# Side-chain changes in a nanobody against ADP-ribosylglycohydrolase

The target is an ADP-ribosylglycohydrolase, or possibly one domain of it.

Target sequence: MKNKDCPICDKNMLYFERYPKMICHECVELATTKNGKSIKFYNIDHAGGFLSIVNDVKGKDHECFINNLKCYADEARFGGIVIQLSE

Starting nanobody, numbered sequentially along its chain: QVQLVESGGGVVQAGGSLRLSCAASGSNLDTLSWAWYRQAPGNVRRLVAAINTIVEKTNYEDSVRGRFTISRDNAENTVSLQMNSLKPEDTAIYYCNVYDLSAYGPGGPYSWGQGTQVTVSS

Folding the sequences together gives this model.
């Protein structure tokens, strides 16, 4: 098993070769839209899929911000949600 | 991190009814997609019915549509499968399954029950 540091907060976390810029679980909770509103991400159903929710409004927004750093959220290849640093 | 307990299986004559129940415990129970799968001897496990709590949608396999009803009890964190007009081809092990729609990180966030046998005799 291989570890790395979260690219945002430097917390030690599990490394995934497919998602090398993946952020840690704690940083995900800080994700906002460009306008500073909290944003959450979900799979749609058993087949996966991608959904964003801002103030109970469903959307397809992949972009989010954590400590003013741009990130990209997406479904993982075999289910789950992954957020990576864009820059 | 979600534990599932199934009940309600048994032996029934063709044309009869059974009601399966699946109770969940653990964390993230509000963001689950629920499903029933079944596996007949020598076959792969196949989807029977699903209910998604976020988009509030139900799905059924074509062969059970109109005969089976999936329903959720939000207060009890349970899902039921009402099976009417049962046929011998419905004989299988029935599995409760959940998918945590909010899970962070790569990998399938599935939990499975142990299965309950349904046998439909002629």
């Amino acid at each position: 098993m291989k570890n790395k540091d979260c690219p945002i907060c430097d917390k030690n976390m599990l490394y995934f070769e497919r998602y090398p810029k993946m952020i840690c679980h704690e940083c995900v909770e800080l994700a906002t839209t460009k306008n500073g509103k909290s944003i959450k991400f979900y799979n749609i159903d058993h087949a996966g899929g991608f959904l964003s929710i801002v103030n109970d409004v469903k959307g397809k927004d992949h972009e989010c911000f954590i400590n003013n750093l741009k990130c990209y959220a997406d479904e993982a290849r075999f289910g789950g949600i992954v957020i990576q640093l864009s820059e | 991190q979600v534990q599932l307990v199934e009940s309600g299986g048994g032996v029934v004559q063709a044309g009869g009814s059974l009601r399966l129940s699946c109770a969940a415990s653990g964390s993230n129970l509000d963001t689950l997609s629920w499903a029933w799968y079944r596996q007949a001897p020598g076959n792969v496990r196949r989807l029977v019915a699903a209910i998604n709590t976020i988009v509030e949608k139900t799905n059924y396999e074509d062969s059970v549509r109109g005969r089976f009803t999936i329903s959720r009890d939000n207060a009890e964190n349970t899902v039921s499968l009402q099976m009417n007009s049962l046929k011998p081809e419905d004989t299988a092990i029935y599995y409760c399954n959940v998918y945590d729609l909010s899970a962070y990180g790569p990998g399938g966030p599935y939990s499975w029950g142990q299965g309950t046998q349904v046998t439909v005799s002629s």

All structures and binding changes here are computed predictions, not measurements.

## p.Ser102Ala

The binder with p.Ser102Ala is predicted to roughly match the starting nanobody, which serves as the first working design. Ser102, in the binder's CDR3 loop, rests against target Tyr42, and alanine does the same. The serine hydroxyl therefore seems to add little to this contact. The working design keeps Ser102.

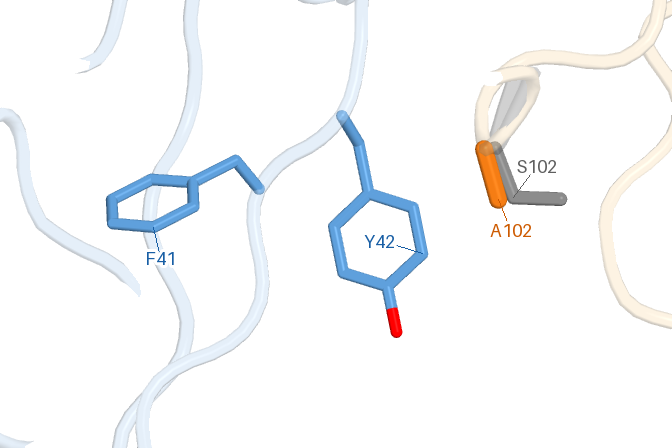
The p.Ser102Ala change beside target Phe41 and Tyr42, with the old side chain in gray, the new one in orange and target residues in blue. Here and below, any dashes link polar atoms that lie close in one sampled model; the text follows the consensus of the predictions, so the two can differ.

## p.Gly105Trp

In the model, p.Gly105Trp pushes binding downward. Gly105 in CDR3 shares a backbone-to-backbone hydrogen bond with target Ile81. Such pairing brings the chains close together, plausibly leaving too little room for an indole ring. The mutant cannot be placed reliably on the target, so crowding remains an inference. Glycine stays.

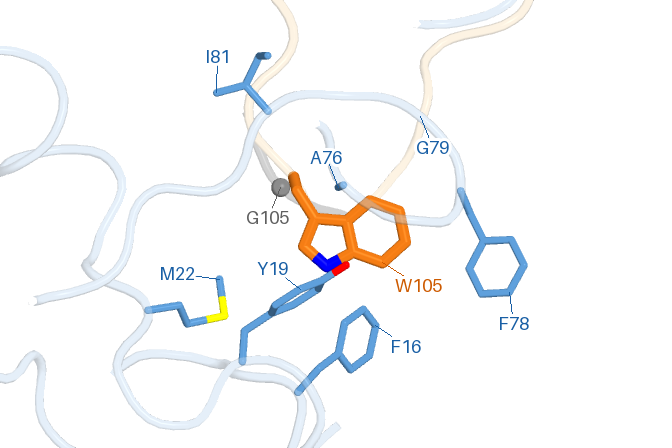
The p.Gly105Trp change with target Phe16, Tyr19, Met22, Ala76, Phe78, Gly79 and Ile81.

## p.Tyr104Ala

In the p.Tyr104Ala mutant, predicted recognition of the target is far poorer than in the working design. Tyr104 in CDR3 nestles among target Met22, Ile23, His25, Val28, Ile81, Val82 and Ile83, and hydrogen-bonds to the backbone of Ile23 and Ile83.

Tyrosine suits this largely hydrophobic site because it combines a broad ring with the ability to form hydrogen bonds. The mutant yields no trustworthy bound structure, but a lone methyl group would probably leave much of the site empty. Tyr104 is retained.

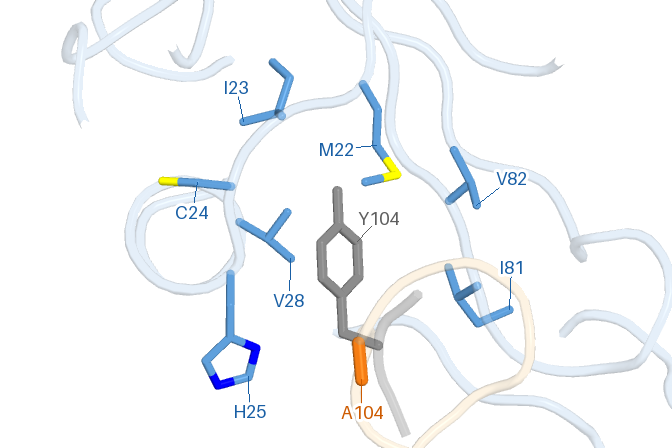
The p.Tyr104Ala change among target Met22, Ile23, Cys24, His25, Val28, Ile81 and Val82.

## p.Trp34Ser

As a variant of the working design, p.Trp34Ser is expected to be a weaker binder. Trp34 in CDR1 only grazes target His46, and the mutant's position on the target is uncertain, so the contacts do not explain the loss. The large ring may help support the nanobody's own structure. The change is set aside.

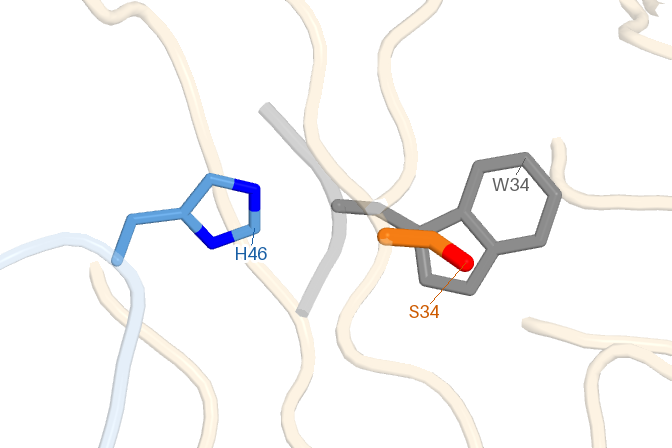
The p.Trp34Ser change near target His46.

## p.Gly108Asp

Engagement of the target by the p.Gly108Asp mutant is predicted to intensify. Gly108 in CDR3 just brushes target Phe78, while aspartate makes no lasting contact with the target. Elsewhere, binder Thr31 comes to rest on target Tyr42, and hydrogen bonds from binder Tyr99 and Gly107 to the backbone of target Gly80 and Gly79, respectively, disappear.

These exchanges do not clearly account for the gain. Replacing a flexible glycine may favor a different loop shape, an indirect way to alter an interface. Asp108 enters the working design.

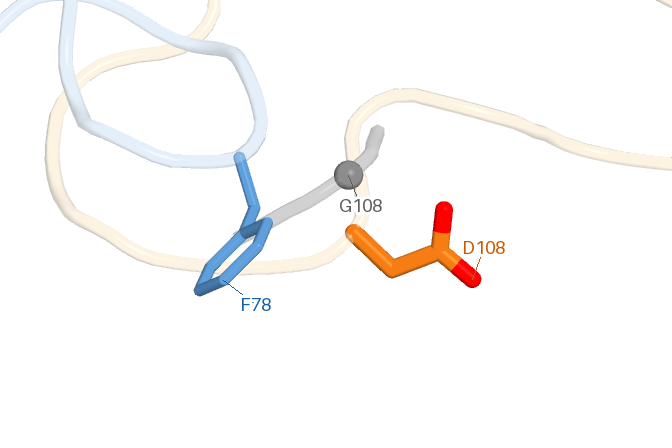
The p.Gly108Asp change near target Phe78.

## p.Tyr110His

The binder with p.Tyr110His is predicted to outbind the working design. Tyr110 in CDR3 lies against target His46 and hydrogen-bonds to its backbone. Histidine keeps the packing but gives up the bond. Meanwhile, the binder's framework residue Tyr37 meets target His46, and binder Leu101 reaches target Tyr42.

The smaller ring may let the surrounding surfaces settle together, outweighing the lost bond. His110 is carried forward alongside Asp108.

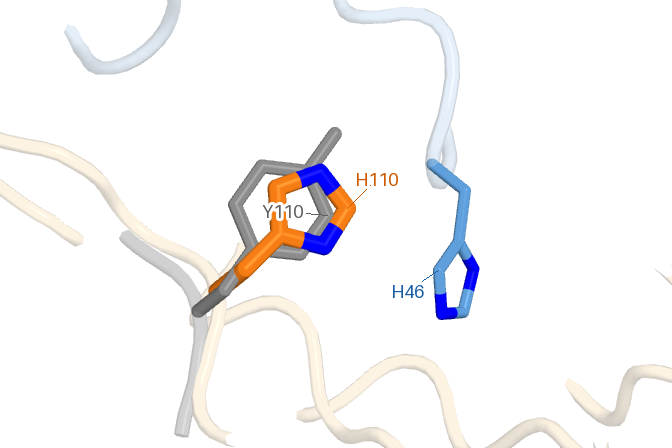
The p.Tyr110His change beside target His46.

## p.Asn52Arg

Basically, p.Asn52Arg pushes computed binding sharply downward. Asn52 in CDR2 hydrogen-bonds to the backbone of target Ile44. No dependable complex emerges for the mutant, but arginine is plausibly too long for a place where a short polar group already reaches the target's main chain. The working design is unchanged.

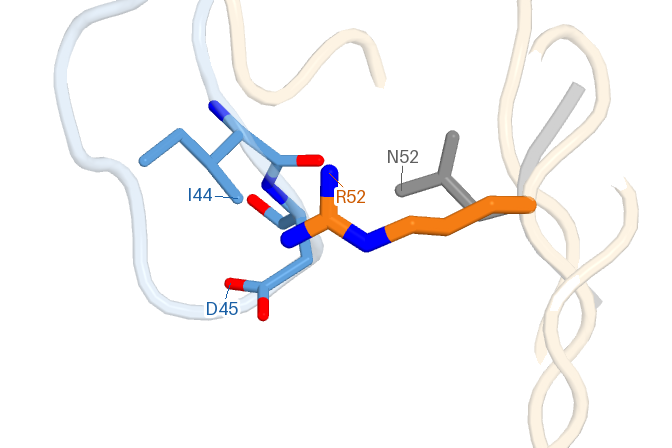
The p.Asn52Arg mutant laid onto the earlier design's pose, with target Ile44 and Asp45.

## p.Asn52Ser

In the p.Asn52Ser mutant, modelled recognition of the target improves over the working design. Serine preserves the hydrogen bond to the backbone of target Ile44 and also fits against target Asp45. Binder Ser33 gains packing with target Asp45 and His46, and binder Val55 with target Ile44, although binder Leu101 and His110 lose their respective contacts with target Tyr42 and His46.

Taken with the arginine result, this suggests that a compact polar side chain lets CDR1 and CDR2 approach this target loop more closely. Ser52 joins Asp108 and His110 in the working design.

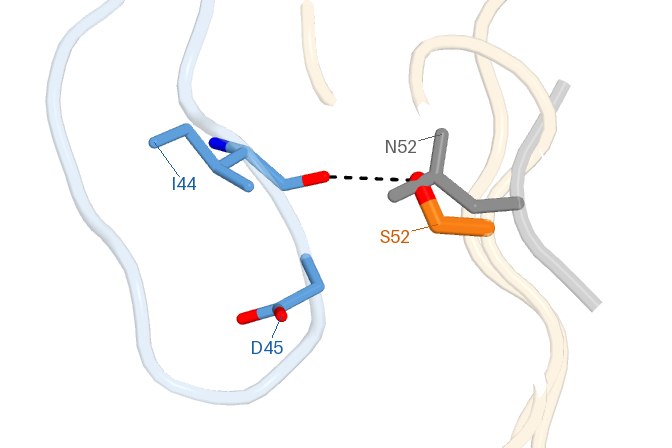
The p.Asn52Ser change beside target Ile44 and Asp45.

## p.Thr53Arg

Compared with the working design, the p.Thr53Arg mutant is a weaker binder in the prediction. Neither residue at this CDR2 position touches the target consistently. Even so, binder Ser33 loses its packing with target Asp45 and His46, and binder Ser52 its packing with Asp45. The long, charged side chain may disturb how its neighbors sit. Thr53 stays.

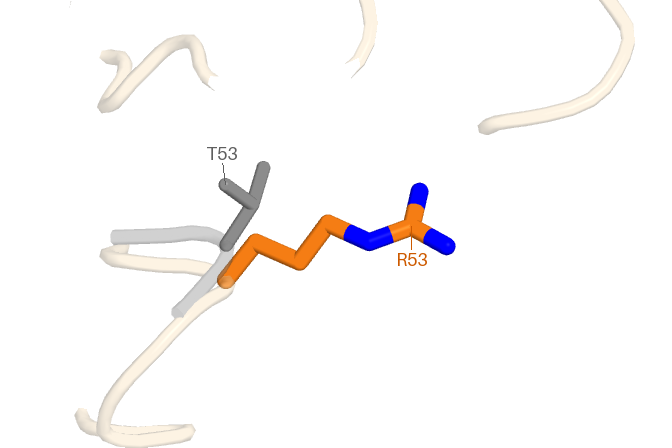
The p.Thr53Arg change, with no target residue close enough to be drawn.

## p.Ala103Ser

Predicted engagement of the target persists almost unchanged with p.Ala103Ser. Ala103 in CDR3 forms a main-chain hydrogen bond with the backbone of target Ile81, and serine retains it. Because that bond uses no side-chain atoms, an added hydroxyl apparently makes little difference. The working design keeps alanine.

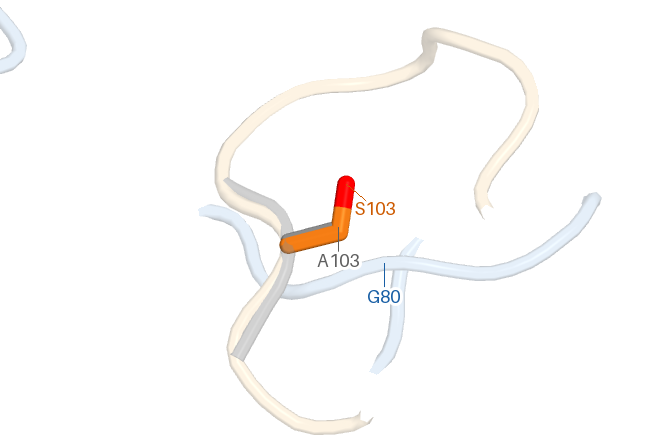
The p.Ala103Ser change near target Gly80.

## p.Tyr104Ser

The binder with p.Tyr104Ser is predicted to underperform the working design by a wide margin. Serine hydrogen-bonds to target His25, but all of the tyrosine's packing is gone, as are its bonds to the backbone of target Ile23 and Ile83. Binder Leu101 also trades contact with target Ile44 for contact with Tyr42.

Alanine and serine point to the same inference: this site needs to be filled, and a hydroxyl without the ring is a poor replacement. Tyr104 remains.

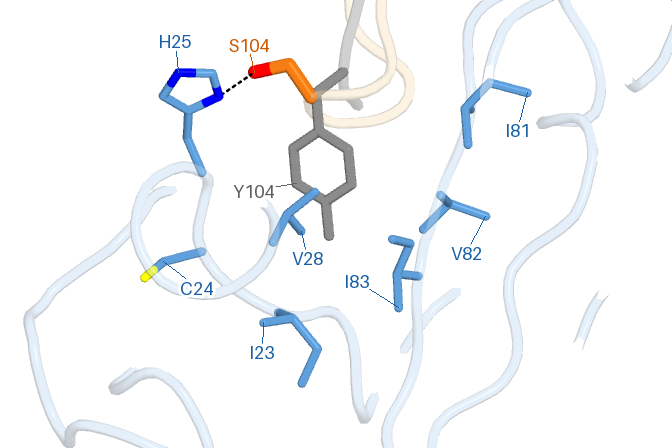
The p.Tyr104Ser change among target Ile23, Cys24, His25, Val28, Ile81, Val82 and Ile83.

## p.Ile54Leu

The p.Ile54Leu change leaves computed binding basically where it is. Ile54 in CDR2 leans on target Tyr42, and leucine does so while also reaching target Leu51. Both hydrophobic isomers appear to suit this patch, and an extra contact does not necessarily bring a gain. Ile54 is kept.

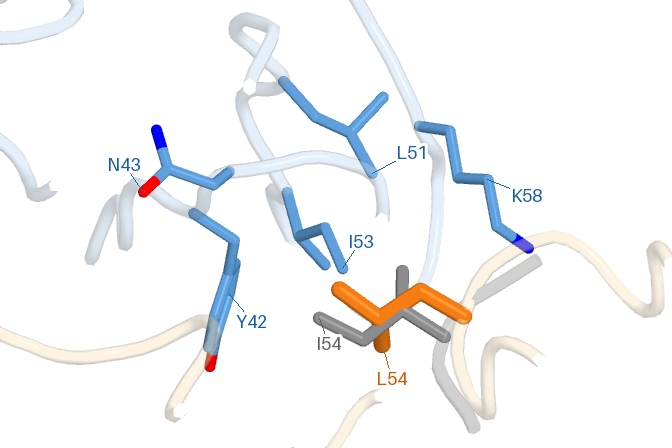
The p.Ile54Leu change with target Tyr42, Asn43, Leu51, Ile53 and Lys58.

## p.Tyr99Arg

In the p.Tyr99Arg mutant, predicted recognition about equals that of the working design. Tyr99 in CDR3 hydrogen-bonds to target Asn43 and lies against both Asn43 and His46. Arginine keeps that bond and the His46 contact, loses the Asn43 packing, and adds hydrogen bonds to the backbone of target His46 and Gly79. Binder Gly105 also gains a backbone bond with target Gly80.

The new bonds may only offset the lost packing and the cost of drawing a charged group out of water. The working design keeps tyrosine.

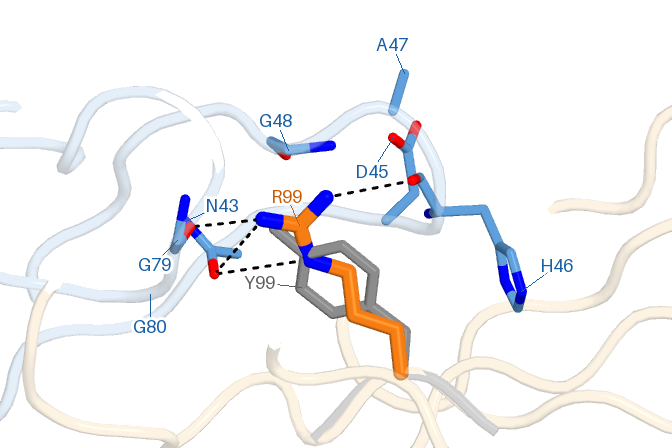
The p.Tyr99Arg change with target Asn43, Asp45, His46, Ala47, Gly48, Gly79 and Gly80.

## p.Leu101Arg

As a variant of the working design, p.Leu101Arg is expected to be a much weaker binder. Leu101 in CDR3 pairs its backbone with that of target Asn43 and sits against target Asn43, Ile44 and Asp45. Arginine preserves all of this.

The differences lie elsewhere. Binder Ser33 and Tyr37 lose packing with target His46, and binder Ser52 with target Asp45, while the backbone of binder Ile54 gains a hydrogen bond to target Lys58. Accommodating arginine may loosen the surrounding fit, and the acidic Asp45 nearby is evidently no guarantee that a positive charge will help. Leucine stays.

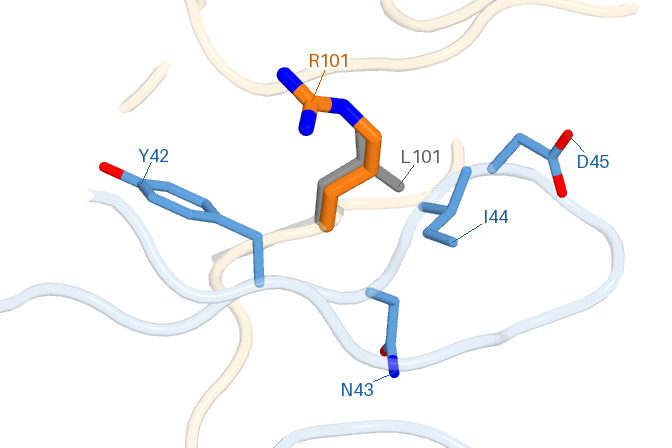
The p.Leu101Arg change beside target Tyr42, Asn43, Ile44 and Asp45.

## p.Ser33Met

Modelled engagement of the target wanes steeply with p.Ser33Met. Ser33 in CDR1 fits against target Asp45 and His46 and hydrogen-bonds to the histidine. Methionine retains only the Asp45 contact. Binder Ala35 and Tyr37 also part from His46, and binder Ser52 loses its bond to the backbone of target Ile44.

A longer side chain with no hydroxyl probably both deprives His46 of a partner and wedges the surfaces apart. Ser33 is retained.

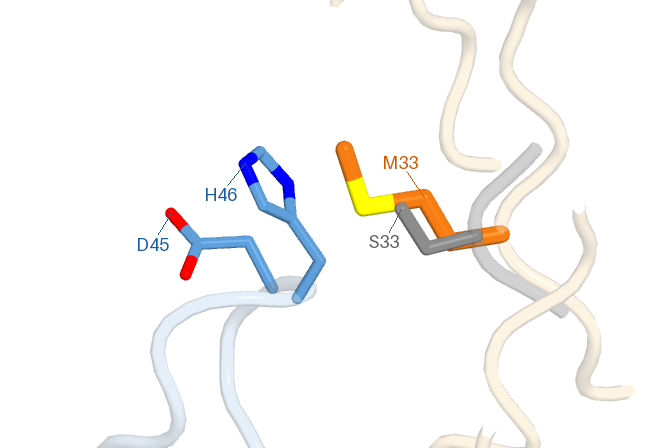
The p.Ser33Met change beside target Asp45 and His46.

## p.Asn97Thr

The binder with p.Asn97Thr underperforms the working design in the model. Asn97, at the start of CDR3, hydrogen-bonds to target His46, which threonine hardly reaches. Binder Ser33 and Tyr37 lose their packing on that histidine too. Threonine is polar, but its shorter, branched side chain seems unable to place a bonding group where the amide sits. The change is dropped.

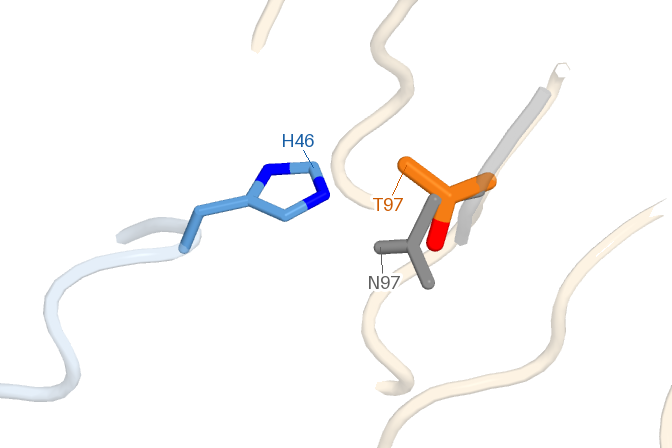
The p.Asn97Thr change near target His46.

## p.Asn97Ala

The p.Asn97Ala change pushes predicted binding downward. Alanine cannot reproduce the amide's hydrogen bond and has no persistent target contact. Binder Ser33 also loses its hydrogen bond to target His46, binder Tyr37 its packing there, and binder Leu101 its packing with target Ile44. This suggests that Asn97 helps position His46 for its other partners. Asparagine stays.

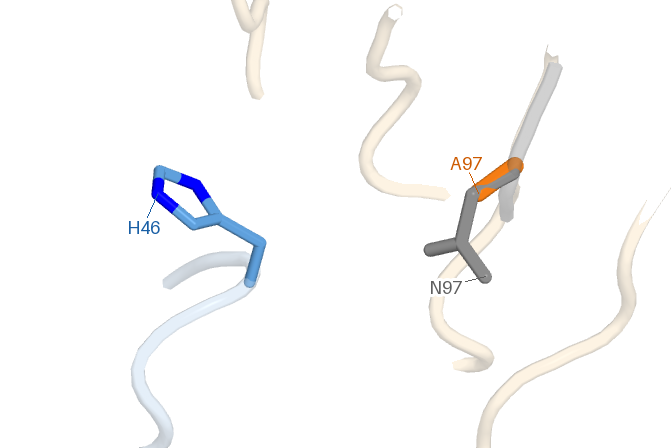
The p.Asn97Ala change near target His46.

## p.Asn97Arg

In the p.Asn97Arg mutant, computed recognition is poorer than in the working design. Arginine can donate hydrogen bonds, yet it loses the one to target His46 and finds no stable target partner. The bond from binder Ser33 to His46 also goes, along with packing on that histidine by binder Ala35 and Tyr37. Since shorter and longer replacements both fall behind, the reach and geometry of asparagine probably matter. Asn97 is kept.

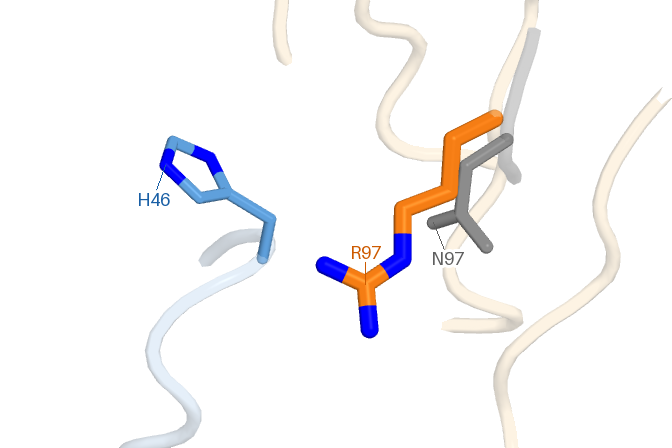
The p.Asn97Arg change near target His46.

## p.Asn52Ser + p.Gly108Asp + p.Tyr110His

The best design overall carries p.Asn52Ser + p.Gly108Asp + p.Tyr110His. It is predicted to bind far better than the starting nanobody, and its interface is modelled with moderate confidence.

Final sequence: QVQLVESGGGVVQAGGSLRLSCAASGSNLDTLSWAWYRQAPGNVRRLVAAISTIVEKTNYEDSVRGRFTISRDNAENTVSLQMNSLKPEDTAIYYCNVYDLSAYGPGDPHSWGQGTQVTVSS

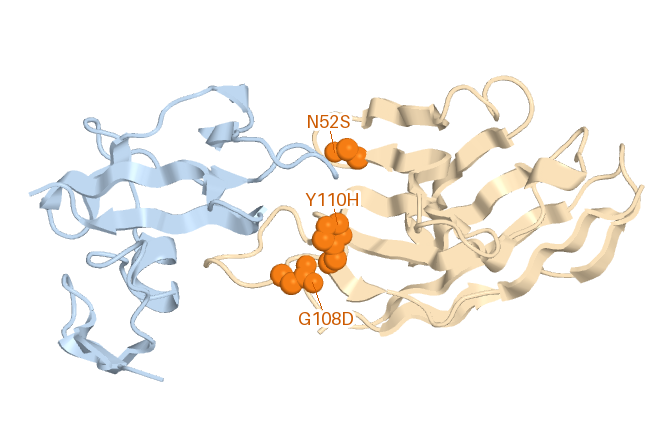
The whole final complex, with the target in pale blue, the binder in pale orange and the side chains from p.Asn52Ser + p.Gly108Asp + p.Tyr110His as orange spheres.

## What this target wants from a binder

The predictions favor a tyrosine at binder position 104, filling the hydrophobic site around target Ile23, Val28 and Ile81 to Ile83. On either side, binder positions 103 and 105 pair with the backbone of target Ile81. Alanine or serine serves at 103, and glycine is preferred over tryptophan at 105.

They also favor a close fit along target Tyr42 to His46. Binder Ser33 and Asn97 supply suitably sized hydrogen-bond partners for His46, Ser52 offers a small polar group to the Ile44 backbone, and Leu101 lays an uncharged side chain along the loop. Binder Asp108 and His110 are favored too, probably for indirect reasons, since neither holds a steady target contact in the final model.

There is latitude at binder positions 54 (isoleucine or leucine), 99 (tyrosine or arginine) and 102 (serine or alanine). The predictions argue against shrinking binder Tyr104 or Trp34, adding bulk at 33 or 105, replacing Asn97, and placing arginine at 52, 53 or 101.